# Fitting an antibody to a DsrE family protein

The surface this antibody covers on its target, a DsrE family protein from an unclassified Allobranchiibius, includes the end of a helix bearing exposed leucines and a histidine. Nearby loops offer polar side chains and stretches of accessible backbone.

Target sequence: MRIPDDQDPSVVMHLPDQTTLAAGLLSATNMRRELGQETVIEIVVQGAAVRHLCNDSDLSSTIKKTLLHGCTVAACGNSLRAQNLDPQLLIDGINVVPSAVAYVAQRQWRGAAYVRL

Starting antibody Fv, heavy and light variable domains: VH: EVQLVESGPSLVKPSQTLSLTCSVTGDSSTDNYWNWIRKFPGNKLEFMGYIVYDGYTRYKPSLKSRISITRDTSKNQYFLQLNSVTAEDTATYYCARGRLTARRRGFTFDYWGQGTSVTVSS VL: DIQMTQTTSSLSASLGDGITISCRASQDIDNLLNWYQQKPDGTVKLLIYYTSKLASGVPSRFSGSGSGTDYSLTISNLEQEDIATYFCQQNHLNPMTFGGGTKLEIK

The two are predicted to dock like this:
Amino acid sequence: MRIPDDQDPSVVMHLPDQTTLAAGLLSATNMRRELGQETVIEIVVQGAAVRHLCNDSDLSSTIKKTLLHGCTVAACGNSLRAQNLDPQLLIDGINVVPSAVAYVAQRQWRGAAYVRL
Amino acid sequence: EVQLVESGPSLVKPSQTLSLTCSVTGDSSTDNYWNWIRKFPGNKLEFMGYIVYDGYTRYKPSLKSRISITRDTSKNQYFLQLNSVTAEDTATYYCARGRLTARRRGFTFDYWGQGTSVTVSS
Amino acid sequence: DIQMTQTTSSLSASLGDGITISCRASQDIDNLLNWYQQKPDGTVKLLIYYTSKLASGVPSRFSGSGSGTDYSLTISNLEQEDIATYFCQQNHLNPMTFGGGTKLEIK
């Protein structure tokens, strides 16, 4: 993995469907433990999985813990619209990006390691 | 209303450990980050680190060898220990509540204590 | 670390004027930029987060703008209570860092 000279090492974890969301959150926790506090860990969620990013989700406490431990979570805006989900219902701290795949490409262009589950 | 109050000694000798307490009232949420921030003479502010509800901490990297932030949930308090202080650690120390903002990856310090002045001198 | 620069350390202006305070980051901070006000009595308040969002209770005469590395705080219709030092702060990368502050005085 190549790290830019003036930036911390970074990972973008791409979760394109709901079947991998819980495993992805666990994997992000494992990455934080193994890679340390300086690594930027970004979780990007698209598809129907975005419905689990709301405050009323069974995963909400796990997502909040992931955020508290310094990982970031981004929801695909196109997926939120397709799911008819109001972004105001998202857990505080979740970013909305217009397109998950475009965001993932842009992060890789800046040197982020790509991880897909 | 959330209130944060710093307490501790105002004078510490070089090479000793600076120990400060932040007492929090009006908030028991598990979504908060409990921060220490200091202001040096000359108005330079420095984020030092935070602790969250389950004990996870994150520090400014340059301080990580000297800093420890801990908490006592039964008293709604959290603590700063800064080891091996020098005159360069003379500052006003603030505790501050941190929170993530809705719909964005944003971190804010939305409530601050009044600050406590600490001088490191022989 | 990301360096935050406020090149103007002090400003003097008249009541009712508008002023703009600049803040520059040493690298792109993706609009993750906050503004704080510290009054002469030491009280610190969050004014603006995420470049342009007003914190609760902040008058609309405060506004923020910018992108990339360049950000600004604008205060219109200056009032006596606006005498303070204003700090920008990035929350893009650890450690979070602050600008050096801009002290506002009113004549």
């Amino acid at each position: 993995m190549r790290i830019p000279d003036d930036q911390d090492p970074s990972v973008v974890m791409h979760l394109p469907d709901q079947t991998t969301l819980a495993a992805g959150l666990l994997s992000a926790t494992n990455m934080r433990r193994e890679l340390g506090q300086e690594t930027v860990i970004e979780i990007v969620v698209q598809g129907a999985a975005v419905r689990h990013l709301c405050n009323d989700s069974d995963l909400s406490s796990t997502i909040k813990k992931t955020l508290l431990h310094g990982c970031t979570v981004a929801a695909c805006g196109n997926s939120l619209r397709a799911q008819n989900l109001d972004p105001q219902l998202l857990i505080d701290g979740i970013n909305v990006v217009p397109s998950a795949v475009a965001y993932v490409a842009q992060r890789q262009w800046r040197g982020a390691a790509y991880v897909r589950l | 209303e959330v209130q944060l109050v710093e307490s501790g000694p105002s004078l510490v000798k070089p090479s000793q450990t600076l120990s400060l307490t932040c007492s929090v009232t009006g908030d028991s949420s598990t979504d908060n980050y409990w921060n220490w921030i200091r202001k040096f003479p000359g108005n330079k502010l420095e984020f030092m680190g935070y602790i969250v509800y389950d004990g996870y901490t994150r520090y400014k990297p340059s301080l990580k060898s000297r800093i420890s932030i801990t908490r006592d949930t039964s008293k709604n308090q959290y603590f700063l220990q800064l080891n091996s202080v020098t005159a360069e650690d003379t500052a006003t120390y603030y505790c501050a509540r941190g929170r993530l903002t809705a719909r964005r990856r944003g971190f804010t310090f939305d409530y601050w204590g009044q600050g406590t002045s600490v001088t490191v001198s022989s | 670390d990301i360096q935050m620069t406020q090149t103007t350390s002090s400003l003097s202006a008249s009541l009712g004027d508008g002023i703009t305070i600049s803040c520059r980051a040493s690298q792109d901070i993706d609009n993750l930029l906050n503004w704080y006000q510290q009054k002469p009595d030491g009280t610190v308040k969050l004014l603006i987060y995420y470049t342009s969002k007003l914190a609760s209770g902040v008058p609309s005469r405060f506004s923020g703008s910018g992108s990339g590395t360049d950000y600004s705080l604008t205060i219109s219709n200056l009032e006596q209570e606006d005498i303070a030092t204003y700090f920008c702060q990035q929350n893009h990368l650890n450690p979070m860092t602050f600008g050096g502050g801009t002290k506002l005085e009113i004549k």

All structures and binding changes here are computed, and none has been confirmed by measurement. Residues are numbered sequentially along each chain, not by an antibody scheme.

At the start, the heavy chain's CDR-H1 and CDR-H2 loops sit around target Leu68 and His69, while CDR-H3 runs along target Gly93 and Ile94. A script chooses the mutations, and each candidate is compared with the parent sequence, the best design up to that point.

## 1. Heavy Y33R

Q: What happens when arginine replaces Tyr33 in CDR-H1?

A: Heavy Y33R is predicted to improve binding and is carried forward. The tyrosine rests against target Leu68 and hydrogen-bonds to the backbone of Leu67. Arginine does the same and also bonds to the backbone of Leu68. Heavy Tyr50 and Phe107 gain contact with that leucine, while heavy Tyr53 loses it. Helix ends often expose carbonyl oxygens, which plausibly suit arginine's positive charge and hydrogen-bond donors.

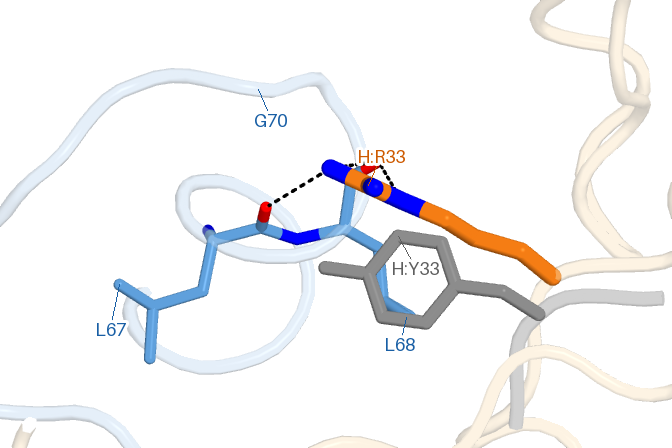
Heavy Y33R, with the old side chain in gray, the new one in orange, and target Leu67, Leu68 and Gly70 in blue. Here and below, any dashes link polar atoms that lie close in one sampled model; the description keeps to bonds found in a majority of the models.

## 2. Light N94K

Q: How does lysine fare in place of Asn94 in CDR-L3?

A: The predicted effect of light N94K is negative, so the parent sequence stays. Asparagine hydrogen-bonds to target Glu38. Lysine might seem a natural partner for that acid, but it only grazes target Gly70. Its longer side chain probably carries the charge to the wrong place.

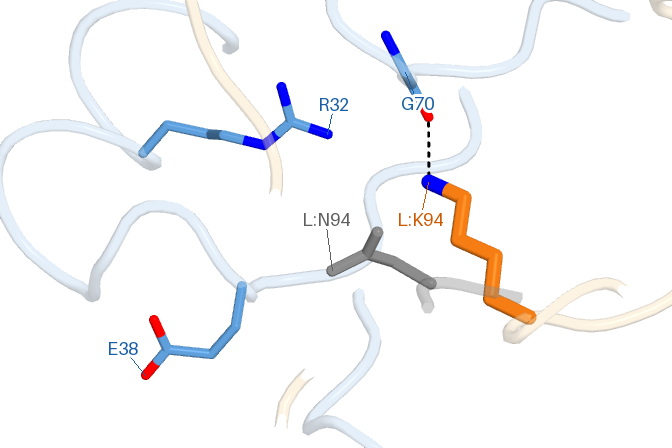
Light N94K with target Arg32, Glu38 and Gly70.

## 3. Light N94Y

Q: What about tyrosine at the same position?

A: Light N94Y leaves predicted binding about the same and is not kept. The bond to target Glu38 gives way to packing against Gln37. Heavy Tyr56 also loses its bond to the backbone of target His69, and heavy Leu100 leaves target Asp92. The new packing may offset these losses.

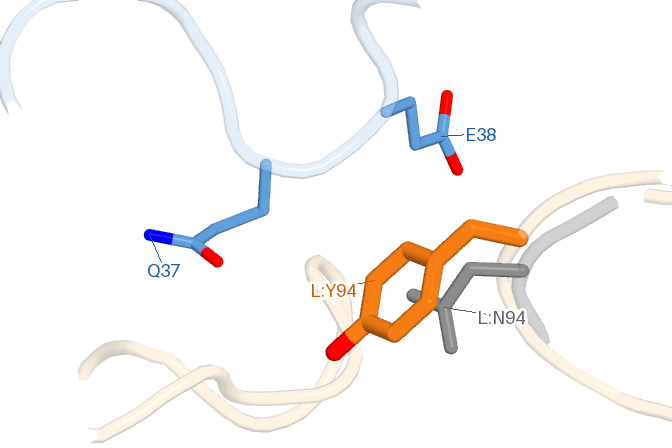
Light N94Y with target Gln37 and Glu38.

## 4. Heavy F107S

Q: What follows from changing Phe107 in CDR-H3 to serine?

A: Heavy F107S is predicted to impair binding and is dropped. The phenyl ring lies against target Leu67 and Leu68, whereas small, polar serine finds no lasting contact. Heavy Leu100 and Thr101 also let go of target Gly93. Gains elsewhere, including a salt bridge from heavy Arg58 to target Glu38, apparently cannot replace the ring's hydrophobic cover.

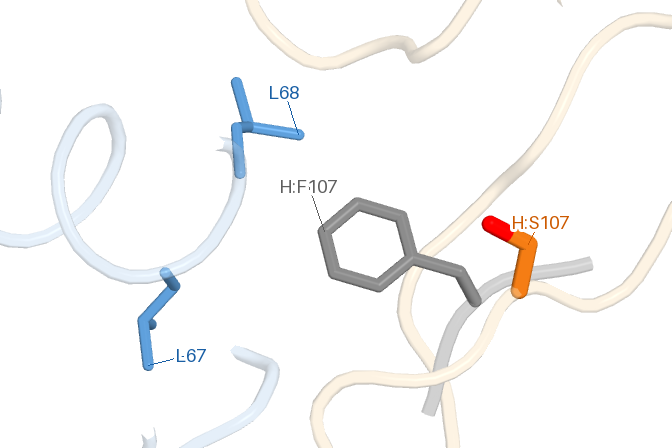
Heavy F107S with target Leu67 and Leu68.

## 5. Heavy Y56P

Q: How does CDR-H2 respond to proline in place of Tyr56?

A: For heavy Y56P the predicted effect is strongly negative, and tyrosine stays. It packs against target His69 and hydrogen-bonds to that residue's backbone. The candidate cannot be placed reliably on the target, so its contacts are unknown. Proline removes both ring and hydroxyl, and may also distort the loop.

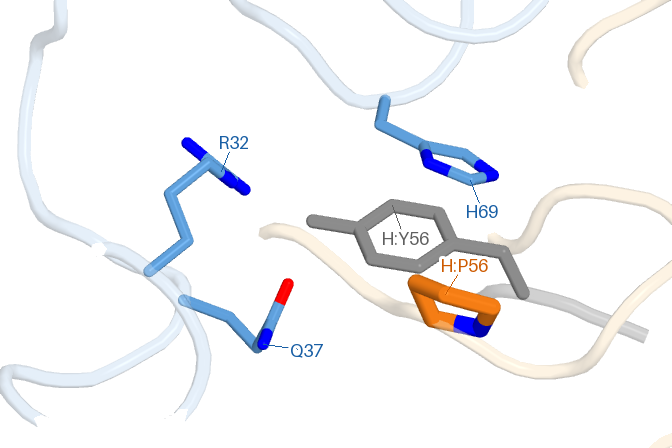
Heavy Y56P with target Arg32, Gln37 and His69.

## 6. Heavy R103N

Q: What does exchanging Arg103 for asparagine do in CDR-H3?

A: Heavy R103N has a positive predicted effect and joins the parent sequence. Arginine leans on target Gln88 and forms a backbone hydrogen bond with Gly93, while asparagine merely brushes Gln88. These contacts do not explain the gain.

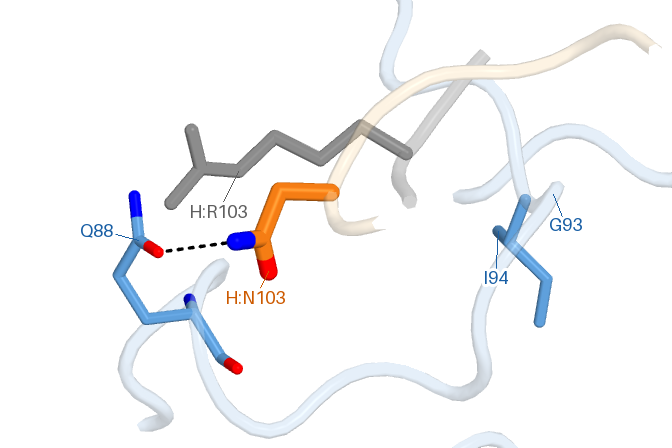
Heavy R103N with target Gln88, Gly93 and Ile94.

## 7. Heavy T101I

Q: What if Thr101, in the same loop, becomes isoleucine?

A: Binding is predicted to improve with heavy T101I, which is retained. Either residue bonds backbone to backbone with target Gly93. Heavy Arg104 gains a similar bond with target Ile94, while heavy Phe107 slips off target Leu67. The benefit may be indirect, with isoleucine favoring a loop shape that pairs with the target's backbone.

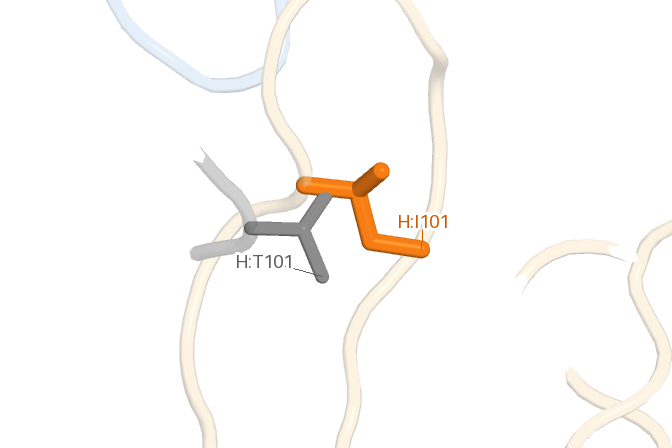
Heavy T101I, with no target residue close enough to be drawn.

## 8. Heavy A102P

Q: How does proline compare with Ala102 in CDR-H3?

A: The predicted effect of heavy A102P is roughly neutral, leaving the parent sequence as it is. Alanine hardly reaches target Asp92 and Gly93. Proline settles against Asp92, but that closer contact brings no clear advantage.

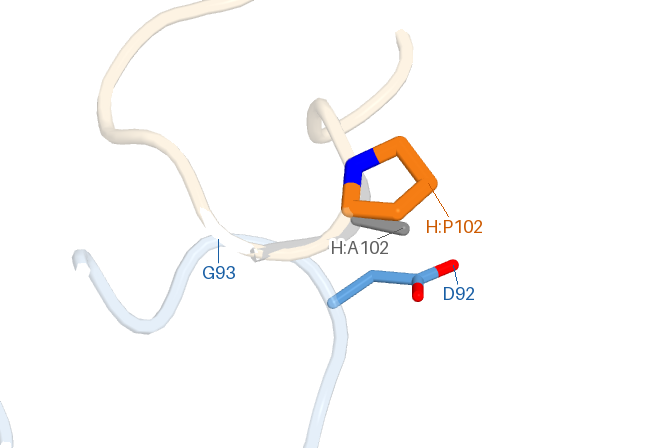
Heavy A102P with target Asp92 and Gly93.

## 9. Heavy L100P/A102P

Q: What happens when Leu100 and Ala102 both become proline?

A: Heavy L100P/A102P is predicted to improve binding, and both mutations are carried forward. Leu100 contacts target Leu67, Asp92 and Gly93, and Ala102 only skims the surface. The prolines both rest on Asp92. Elsewhere, heavy Arg33 picks up its bond to the backbone of target Leu67 again, and heavy Tyr56 gains packing against target Gln37.

Since A102P alone is neutral, L100P appears necessary for the gain, either by itself or in cooperation. Proline restricts backbone motion, so the pair may hold CDR-H3 in a suitable shape.

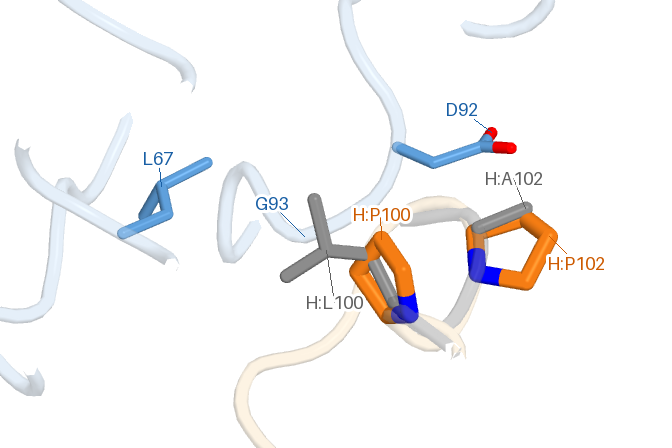
Heavy L100P/A102P with target Leu67, Asp92 and Gly93.

## 10. Heavy R33Y

Q: With CDR-H3 altered, what does returning Arg33 to tyrosine do?

A: Heavy R33Y is predicted to impair binding severely, so arginine remains. In the parent sequence it bonds to the backbone of target Leu67 and Leu68 and lies against Leu68. The reversion yields no trustworthy model of the complex, which suggests that arginine's fit at the helix end still matters.

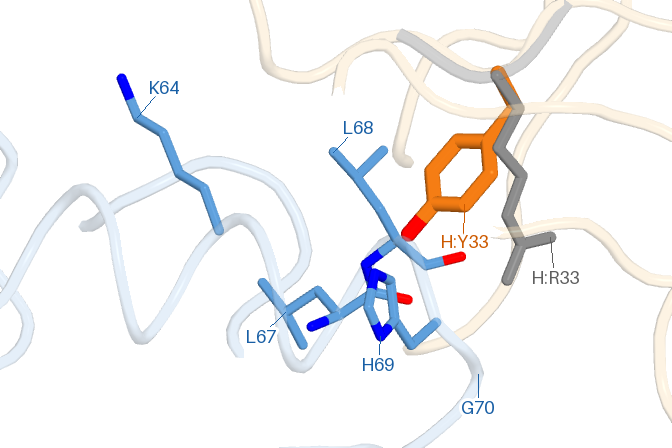
Heavy R33Y laid onto the parent's pose, with target Lys64, Leu67, Leu68, His69 and Gly70.

## 11. Heavy Y56I/P100A

Q: How do isoleucine for Tyr56 and alanine for Pro100 fare together?

A: The predicted effect of heavy Y56I/P100A is negative, and neither mutation is kept. Isoleucine still touches target His69 but lacks tyrosine's hydrogen bonds and its packing against Gln37. Alanine, like proline, contacts target Asp92. Heavy Arg58 loses its salt bridge to target Glu38. The visible losses cluster in CDR-H2, though a more flexible CDR-H3 could also contribute.

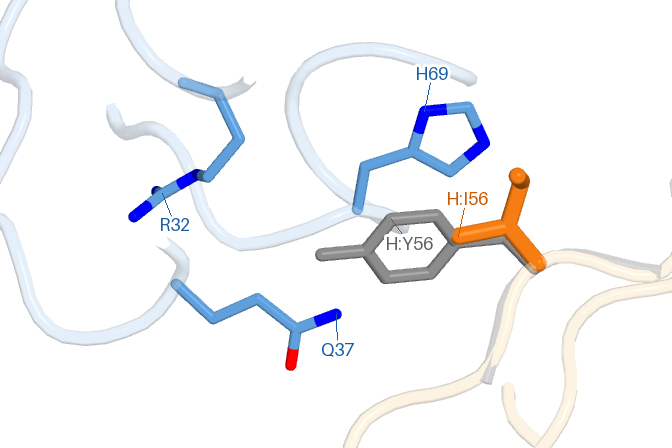
Heavy Y56I with target Arg32, Gln37 and His69.

## 12. Heavy Y56S

Q: What does serine, with a hydroxyl but no ring, do in place of Tyr56?

A: Heavy Y56S has a large negative predicted effect and is discarded. Serine stays against target His69 but loses the bond to its backbone and all contact with Gln37. Heavy Arg58 trades its salt bridge with target Glu38 for a bond to the Gly70 backbone, and heavy Asn103 loses contacts with target Pro87 and Val96. Taken with proline and isoleucine, this suggests the site needs tyrosine's combination of reach, flat surface and hydrogen bonding.

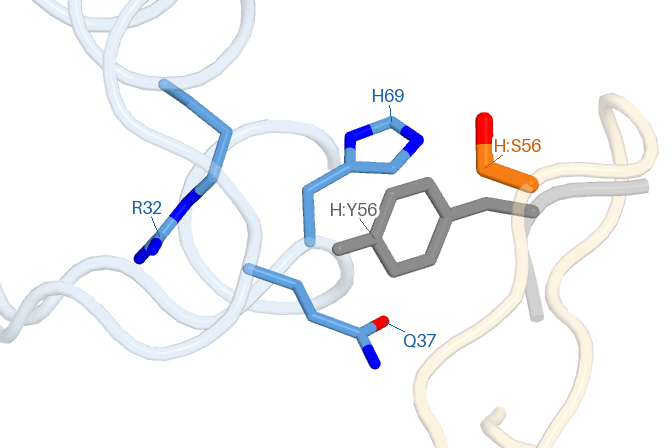
Heavy Y56S with target Arg32, Gln37 and His69.

## 13. Heavy D54R/P100S

Q: What comes of arginine for Asp54 in CDR-H2, with serine for Pro100 in CDR-H3?

A: Heavy D54R/P100S is predicted to impair binding greatly, and the parent sequence stands. There, heavy Asp54 hydrogen-bonds to target His69 and heavy Pro100 rests on target Asp92. No dependable arrangement emerges for the candidate. A bulky positive residue may be unwelcome near target Lys65 and His69, but the effects of the two mutations cannot be separated.

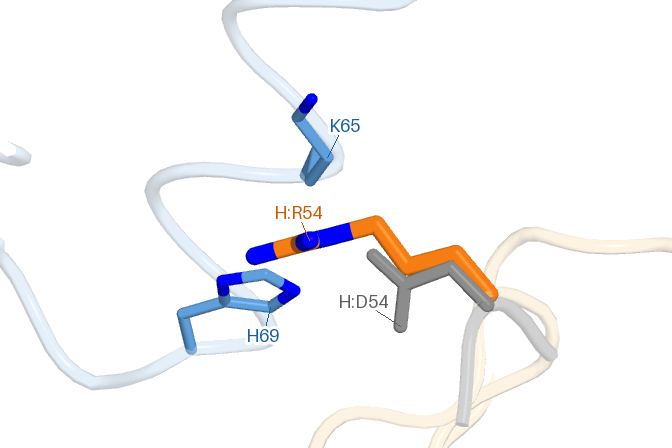
Heavy D54R laid onto the parent's pose, with target Lys65 and His69.

## 14. Heavy R33T/I101W

Q: What if Arg33 becomes threonine while Ile101 becomes tryptophan?

A: With heavy R33T/I101W the predicted effect is negative, so the pair is set aside. Threonine scarcely reaches target Leu68 and loses arginine's bonds to the helix backbone. Tryptophan preserves the backbone bond to target Gly93. Heavy Tyr56 also parts from target Gln37, and heavy Arg58 from Glu38. Losing arginine is a plausible cause, although tryptophan is not tested alone.

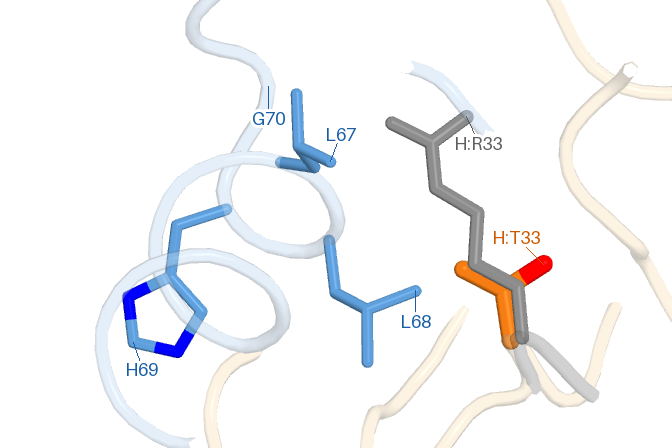
Heavy R33T with target Leu67, Leu68, His69 and Gly70.

## 15. Heavy Y53G

Q: What does removing the side chain of Tyr53 in CDR-H2 do?

A: Predicted binding is essentially unchanged by heavy Y53G, which is not adopted. This tyrosine only skirts target Lys65 and Leu68, and glycine has no persistent contact. Heavy Tyr56 loses packing against target Gln37 and light Asn94 its bond to target Glu38, at no evident cost. The ring at position 53 seems peripheral.

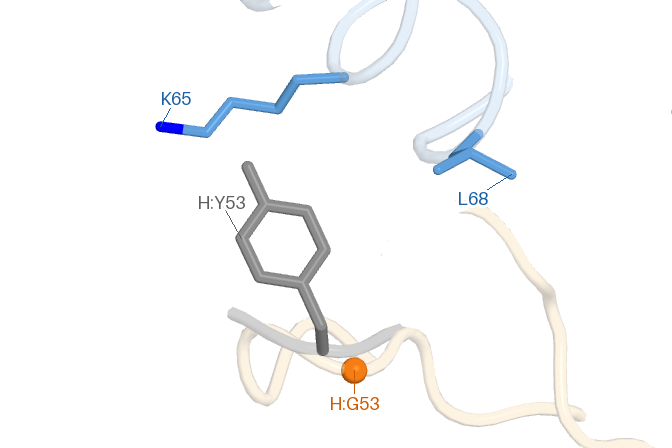
Heavy Y53G with target Lys65 and Leu68.

## 16. Heavy N32D

Q: How does aspartate compare with Asn32 in CDR-H1?

A: Heavy N32D is predicted to be about neutral, so asparagine stays. Both residues make only glancing contact with target Leu68, and the added charge finds no partner on the target. Heavy Tyr56 again loses packing against target Gln37 without a clear penalty.

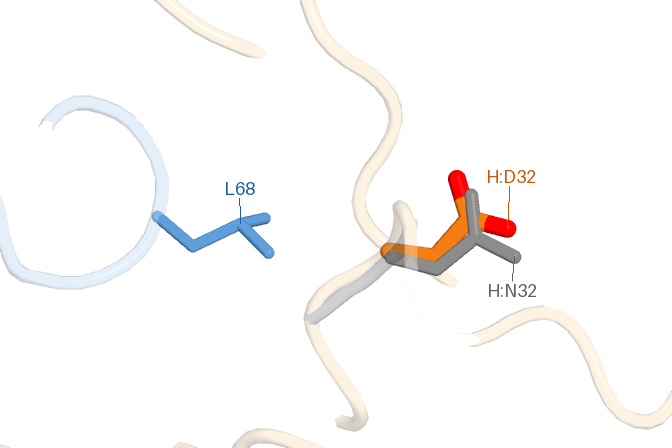
Heavy N32D with target Leu68.

## 17. Heavy R58E

Q: What happens when glutamate reverses the charge of Arg58 in CDR-H2?

A: Heavy R58E makes little predicted difference and is not carried forward. Arginine forms a salt bridge with target Glu38 and bonds to the backbone of Gln37, but sits near the like charge of target Arg32. Glutamate pairs with Arg32 instead and still packs against Gln37. Meanwhile, heavy Tyr56 loses its contacts with target Gln37, and light Asn94 its bond to target Glu38. With both charges on this patch, the gains and losses may cancel.

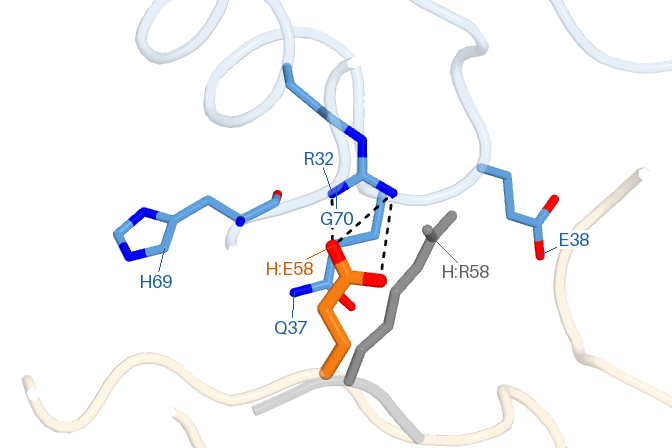
Heavy R58E with target Arg32, Gln37, Glu38, His69 and Gly70.

## The resulting design

The best design is candidate 9, which carries heavy Y33R/L100P/T101I/A102P/R103N and an unchanged light chain. It is predicted to bind far better than the starting antibody, and its interface is modelled with confidence.

Final sequence: VH: EVQLVESGPSLVKPSQTLSLTCSVTGDSSTDNRWNWIRKFPGNKLEFMGYIVYDGYTRYKPSLKSRISITRDTSKNQYFLQLNSVTAEDTATYYCARGRPIPNRRGFTFDYWGQGTSVTVSS VL: DIQMTQTTSSLSASLGDGITISCRASQDIDNLLNWYQQKPDGTVKLLIYYTSKLASGVPSRFSGSGSGTDYSLTISNLEQEDIATYFCQQNHLNPMTFGGGTKLEIK

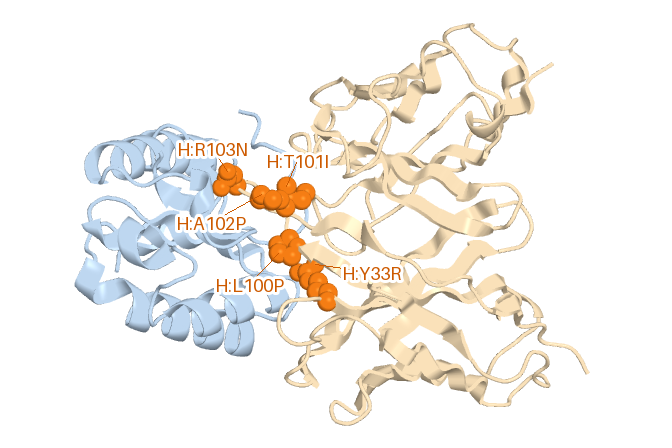
The whole final complex, with the target in pale blue, the antibody in pale orange and the side chains that differ from the start as orange spheres.

## What this target wants from a binder

At the helix end, the predictions favor hydrogen-bond donors for the backbone and hydrophobic cover for the leucines. Heavy Arg33 bonds to the backbone of target Leu67 and Leu68, while heavy Phe107 lies against both. Heavy position 56 favors tyrosine, which spans target His69 and Gln37. Acidic heavy Asp31 and Asp54 meet target Lys64 and His69 respectively, though neither is tested alone.

Along target Asp92 to Val96, the predictions favor a CDR-H3 that pairs backbone to backbone. In the final model, heavy Ile101, Asn103 and Arg104 bond this way to target Gly93, Val96 and Ile94 respectively, with heavy Pro100 and Pro102 against target Asp92. Side chains here may matter largely through the shape they give the loop.

The predictions argue against tyrosine at heavy 33, serine at heavy 107, proline or serine at heavy 56, and lysine at light 94, where a nearby acid does not guarantee a salt bridge. Heavy 32, 53 and 58 tolerate the substitutions tried, but gain nothing from them in predicted binding.